The starting design was a nanobody directed at a DUF3895 domain-containing protein from Bacillaceae.

Target: MNQISFESLLFEDNKTVEPPPPLSSPLENFILTLISKGQISARDICEQLIEQNKISTERYSTDKPKDFHKVCKILDGFVVQGKLSLSEDKEKTDRIYKVE

Starting nanobody: QVQLQESGGGLVQAGGSLRLSCAASGIILRFNVVAWYRQTPGKQRERIAIIETNGSTNYVDSVKGRFTISRDDAKNTMYLQMNSLIPEDTAVYYCNLIEYGFDGIEHFWGRGTQVTVSS

The predicted pose of the binder on its target:
């Protein structure tokens, strides 16, 4: 019969600091990662997400991704959280953000 | 293009202090979880200090009260202040950035900096 002592369990917990759980959904985390690497354009973020098959590949006849509004909603959530600000609104073509 | 560069290691007498720095490029530290690890020959790397995106810090018991992790967001640089050093702190110290993705986590590492504590 194999038993693990209470002292062994306690010392194991004290020897390392475990990574915290993710604060956001996988899509939100990936978008924040892109921003942390220098992406500031909602359109460019959409293109990278499409390349990775993380959002719909469907587009309007103008070639604009149909999920553009979904990505912008996430980015605006980061603005509410104080992580970003909206730097430029190019209306229907793009939105440009700034890291706060 | 993510790069992490440690500095500030060296030889120090027991009871002394050192401050390690980790400068990052190609990624914003404050949007990521960052940590200090250390490794002695023949052992696995041990995470000794971590700072979360919300600024919360955590330490293993062996360094708690002696070591302080901090982050300067303007310089995109993480620090480890090490006080009351003992010979058992001798190790290679690594800067680590933890990136959360769709399928798990990814670690980015610096090259490491040697800390040697003589008695």

Numbering runs sequentially along each chain, not by an antibody scheme. Every structure and binding outcome here was computed rather than measured.

The nanobody's CDR1 lay against a target helix around Ser36 and Lys37, and CDR3 reached its other end, near Pro26 and Phe30. CDR2, CDR3 and framework Arg47 met a proline-rich target loop running from Val17 to Pro22. Below, substituted residues are always the binder's, and the baseline is the best design so far.

## Mutant 1

Ile27 to Phe, Tyr59 to Phe and Tyr100 to Arg came together. Ile27 had touched target Lys37, Tyr59 nothing consistently, and Tyr100 target Pro22, with a hydrogen bond to the Pro20 backbone. Predicted affinity fell. No reliable pose emerged, and the cause could not be separated.

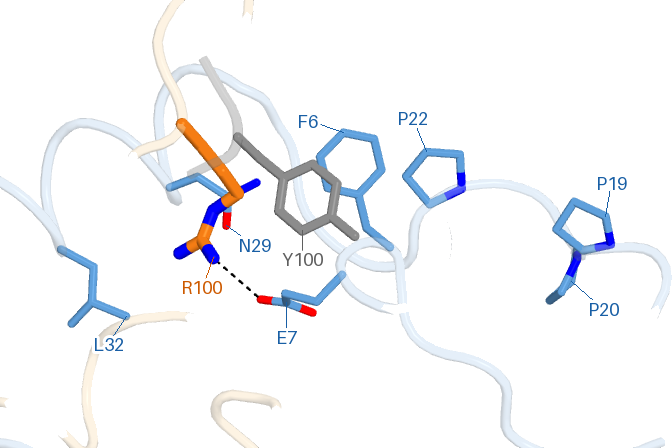
Tyr100 to Arg near target Pro19, Pro20 and Pro22, with the old side chain gray, the new orange and the target blue. Each close-up shows one of several predicted models, with close polar atoms joined by dashes; the text goes by what most predictions agree on, which may be fewer bonds.

## Mutant 2

Gly101, which had no stable target contact, became Phe. Modelled engagement was reduced, and the placement became uncertain. CDR3 may have needed glycine's flexibility or small size.

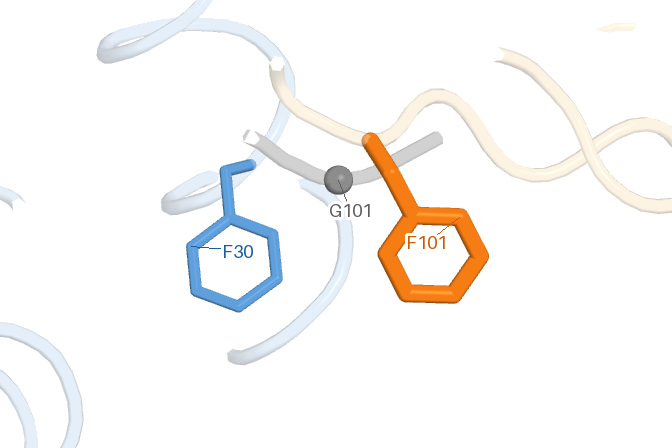
Gly101 to Phe beside target Phe30.

## Mutant 3

Glu52, which rested on target Pro20, became Val. Binding was predicted to be stronger, making this the baseline. The nanobody shifted and Val52 met target Phe6, while binder Phe31, Val33 and Arg47 gained contacts with target Ile35, Pro19 and Thr16, respectively. A small nonpolar group probably suited these hydrophobic surroundings better than a carboxylate.

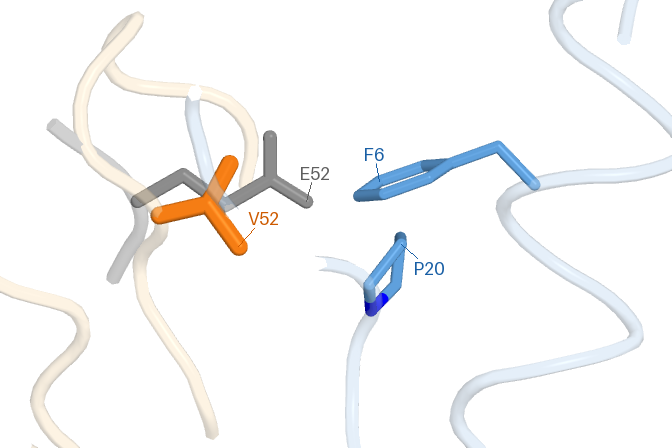
Glu52 to Val with target Phe6 and Pro20.

## Mutant 4

Phe102 to Trp altered a ring lying against target Pro26, Leu27, Phe30, Leu49 and Lys54. The prediction came out level with the baseline, which stayed. Trp kept all but Leu49, suggesting that this patch accepted a larger ring without rewarding it.

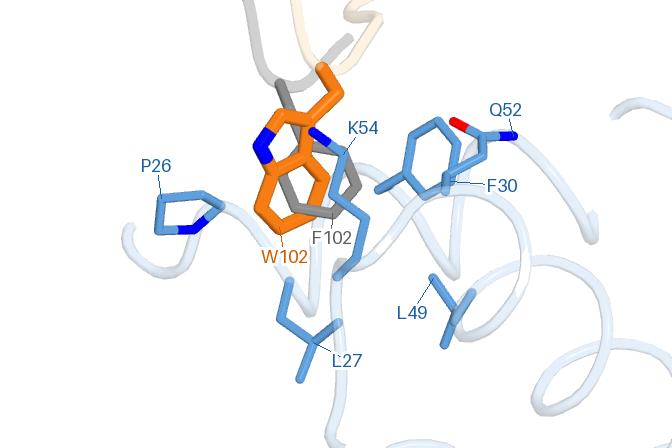
Phe102 to Trp among target Pro26, Leu27, Phe30 and Lys54.

## Mutant 5

Tyr100 to Phe accompanied Phe102 to Pro. Tyr100 had lain along target Pro20 to Pro22, hydrogen-bonding to the Pro19 and Pro20 backbone, while Phe102 covered the Phe30 patch. The pair strongly disfavored predicted binding and left no dependable pose. Either the lost hydroxyl or the lost ring could have mattered.

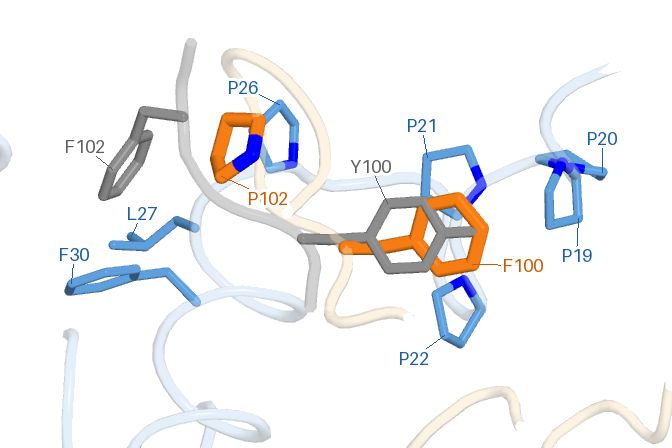
Tyr100 to Phe and Phe102 to Pro, laid onto the earlier pose, near target Pro19 to Pro22 and Phe30.

## Mutant 6

Tyr100 to Phe was made alone, removing just the hydroxyl beside the target's proline loop. Computed affinity dropped sharply, with no convincing placement. This baseline's pose apparently depended on the tyrosine's hydrogen bonds.

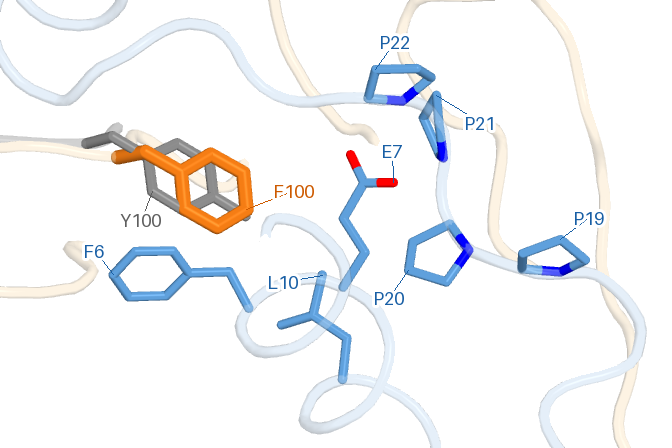
Tyr100 to Phe beside target Pro19 to Pro22.

## Mutant 7

Ile28 to Leu, Asn58 to Trp and Tyr100 to Met were combined. Ile28 had touched target Ser36 and Val99, pairing backbones with Ser36; Asn58 grazed target Glu7, Leu10 and Phe11; Tyr100 held the proline loop. Modelled engagement was greatly reduced and the pose unresolved. Losing Tyr100's hydroxyl may have been enough.

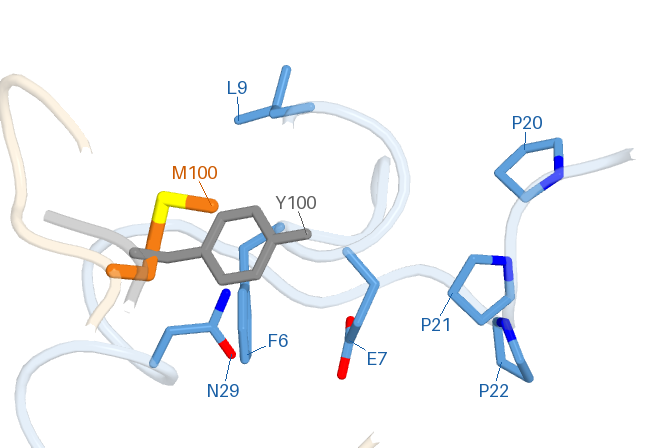
Tyr100 to Met near target Pro20 to Pro22 and Asn29.

## Mutant 8

Ile27 to Thr came with Tyr59 to Phe. Ile27 had rested on target Ser36 and Lys37, and Tyr59 brushed target Phe11. Much weaker binding was predicted, without a trustworthy pose. Thr offers less nonpolar surface, but neither substitution was isolated.

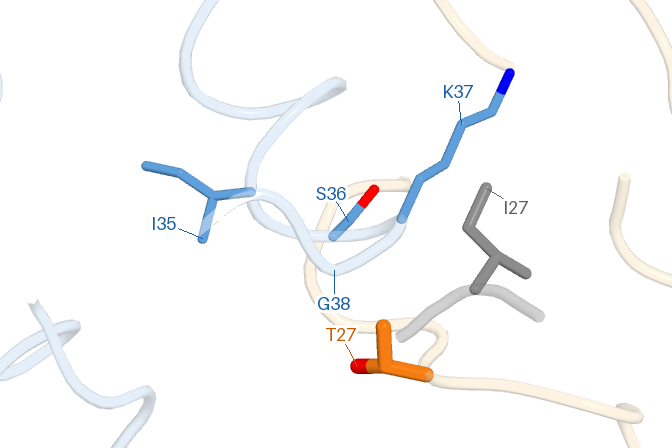
Ile27 to Thr, laid onto the earlier pose, beside target Ser36 and Lys37.

## Mutant 9

Thr53 to Met, Asn58 to Val and Ile105 to His changed residues touching, respectively, target Pro22, the Phe11 region (lightly) and Glu18. The prediction came out far behind the baseline. With no settled pose, contacts could not explain why.

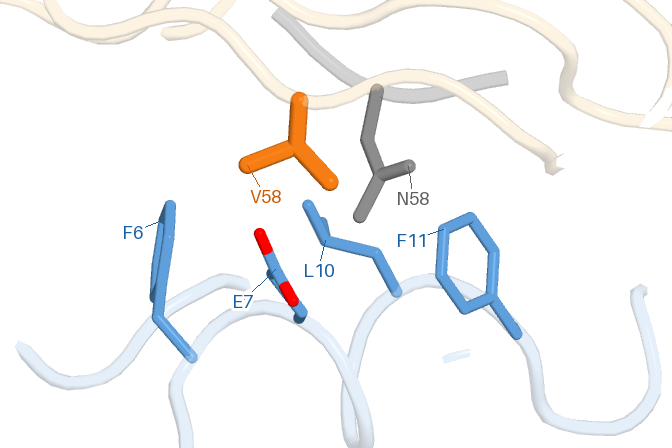
Asn58 to Val near target Glu7, Leu10 and Phe11.

## Mutant 10

Asn32 to Lys, Val52 to Thr and Asn58 to Asp were combined. Asn32 had hydrogen-bonded to target Ser36, Val52 touched target Phe6, and Asn58 skimmed the Phe11 region. Together they heavily disfavored predicted binding, and placement was unclear. Lys near target Lys37, or polar Thr against Phe6, might have contributed.

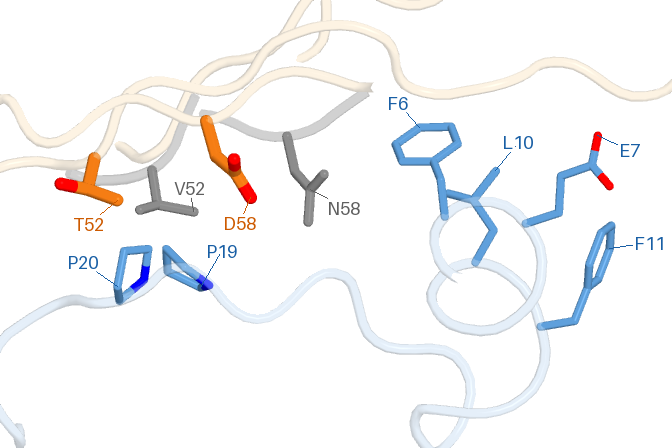
Asn58 to Asp and Val52 to Thr near target Phe6, Leu10 and Phe11.

## Mutant 11

Ile28 to Tyr, Ile50 to Trp and Tyr100 to Asp replaced residues contacting, respectively, target Ser36 and Val99, Leu10 and Pro19, and the proline loop. Computed affinity was severely compromised, with no credible pose. Added bulk and a charge against prolines were both plausible causes.

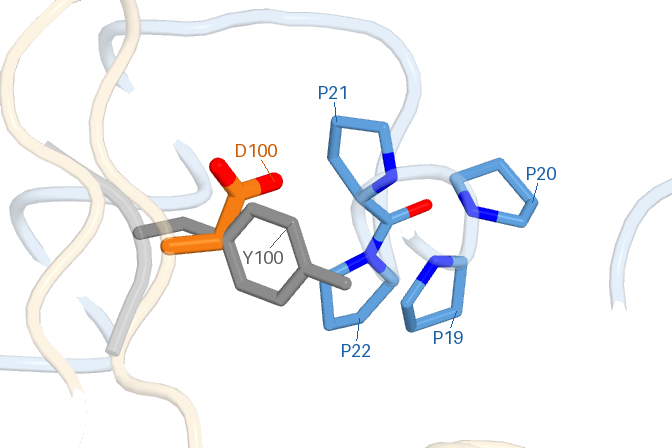
Tyr100 to Asp, laid onto the earlier pose, beside target Pro19 to Pro22.

## Mutant 12

Val33, which touched target Pro19, became Ile. Modelled engagement fell steeply and no clear pose remained. One added carbon was apparently too much, suggesting a tight space.

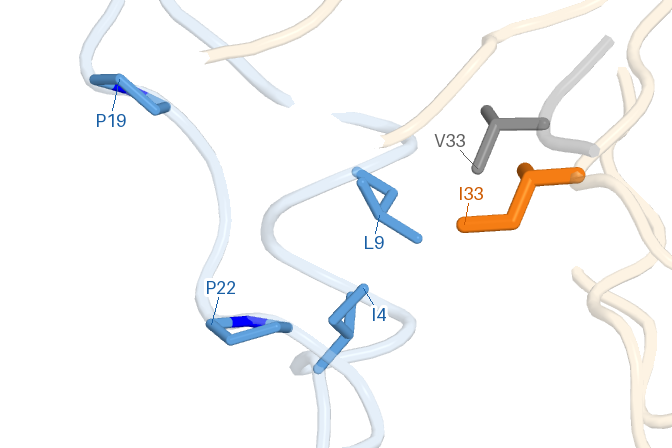
Val33 to Ile near target Pro19 and Pro22.

## Mutant 13

Phe31 to Ser accompanied Val33 to Leu. Phe31 had nestled among target Leu32, Ile35, Ser36, Lys83 and Val99, with binder Val33 against Pro19. Far weaker binding was predicted, without a firm placement. Removing the ring and enlarging position 33 could each have hurt.

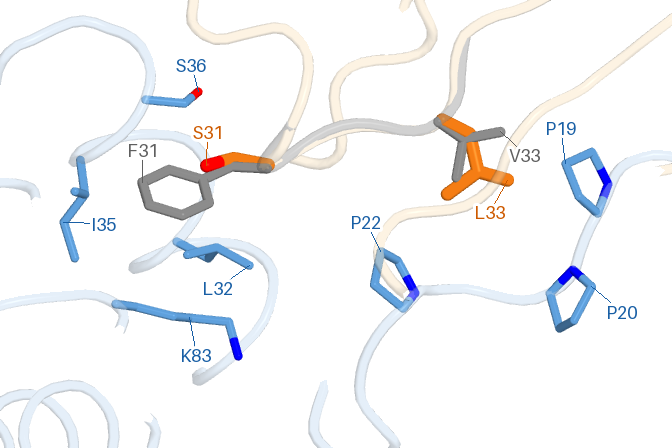
Phe31 to Ser and Val33 to Leu, laid onto the earlier pose, near target Leu32, Ile35 and Pro19.

## Mutant 14

Asn32 to His came with Glu99 to Leu. Asn32 had hydrogen-bonded to target Ser36, while Glu99 touched target Thr33 and formed a salt bridge with Lys37. The prediction came out ahead, and this became the baseline. His32 kept the hydrogen bond and packed against Thr33 and Ser36, whereas Leu99 only grazed Thr33. The pose shifted, shedding the contacts that binder Phe31, Val33 and Arg47 had gained in mutant 3. Histidine's ring may have offset the lost salt bridge, though neither substitution was tested alone.

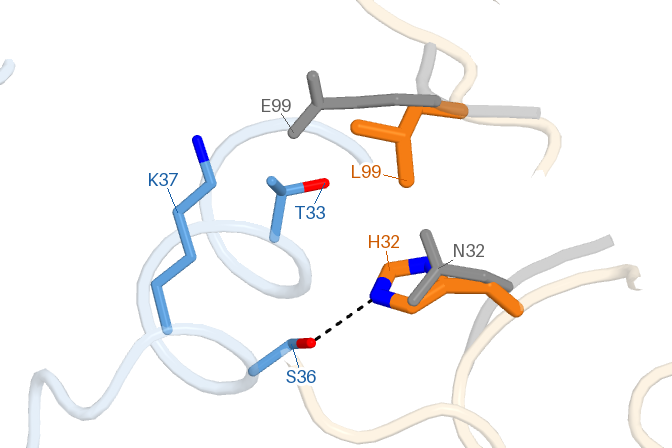
Asn32 to His and Glu99 to Leu with target Thr33, Ser36 and Lys37.

## Mutant 15

Thr57 to Ile, Asn58 to Asp and Tyr100 to Phe were combined. Thr57 had no regular partner, Asn58 touched target Phe11, and Tyr100 now rested on target Phe6, Pro22 and Asn29 without its earlier hydrogen bonds. The set favored predicted binding and became the baseline.

Ile57 still made no lasting contact, Asp58 kept Phe11, and Phe100 lay along target Pro19 to Pro22 and Asn29. As the pose shifted, binder Arg47 engaged target Thr16 and the Val17 backbone, and binder Val60 reached Phe11. Unlike in mutant 6, the hydroxyl had no target bond to lose, which may explain why Phe was tolerated. Credit belonged to the whole set.

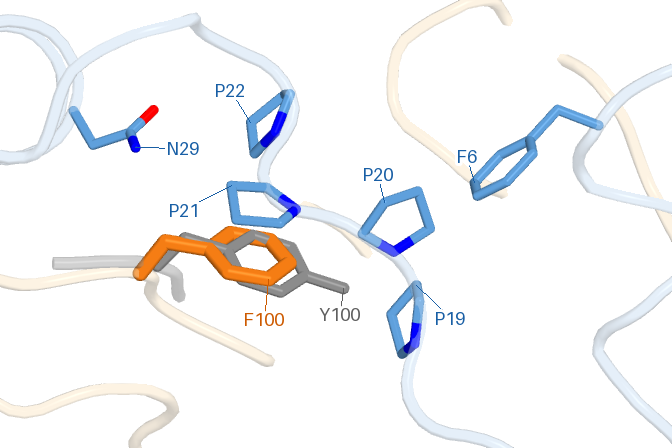
Tyr100 to Phe along target Pro19 to Pro22 and Asn29.

## Mutant 16

Asp58 to Asn accompanied Phe102 to Pro. Asp58 had touched target Phe11, and Phe102 target Pro26, Leu27, Phe30 and Lys54. Computed affinity dropped greatly, so the baseline stayed. Asn58 retained Phe11, but Pro102 kept only Phe30, making the lost ring the likelier cause.

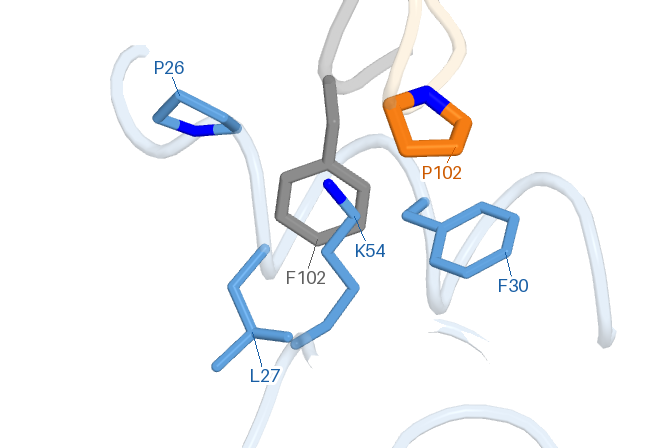
Phe102 to Pro near target Pro26, Leu27, Phe30 and Lys54.

## What the target wanted

Mutant 15 was the best overall, carrying Asn32 to His, Glu52 to Val, Thr57 to Ile, Asn58 to Asp, Glu99 to Leu and Tyr100 to Phe. Its predicted binding was far better than the start's, with moderate confidence in the interface.

Final nanobody: QVQLQESGGGLVQAGGSLRLSCAASGIILRFHVVAWYRQTPGKQRERIAIIVTNGSIDYVDSVKGRFTISRDDAKNTMYLQMNSLIPEDTAVYYCNLILFGFDGIEHFWGRGTQVTVSS

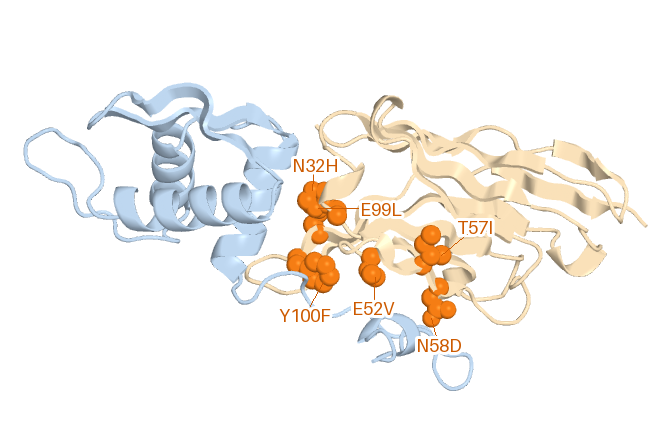
The final complex, with the target pale blue, the binder pale orange and side chains differing from the start as orange spheres.

The predictions favored aromatic rings at three binder positions: Phe31 by target Leu32 and Val99, position 100 along the prolines, and Phe or Trp at 102 on the Phe30 patch. Position 100 seemed to need Tyr where the pose used its hydroxyl, and otherwise accepted Phe. Target Ser36 was held by the binder's Ile28 backbone and a hydrogen-bonding side chain at 32, while binder Ile50, Asp58 and Val60 covered target Phe11. Small, nonpolar Val was favored over Glu at 52, and the salt bridge from binder position 99 appeared dispensable.

The predictions argued against enlarging binder Val33 or putting Phe at Gly101. Less firmly, since these substitutions came in combinations, they also disfavored removing the ring at 31, 100 or 102.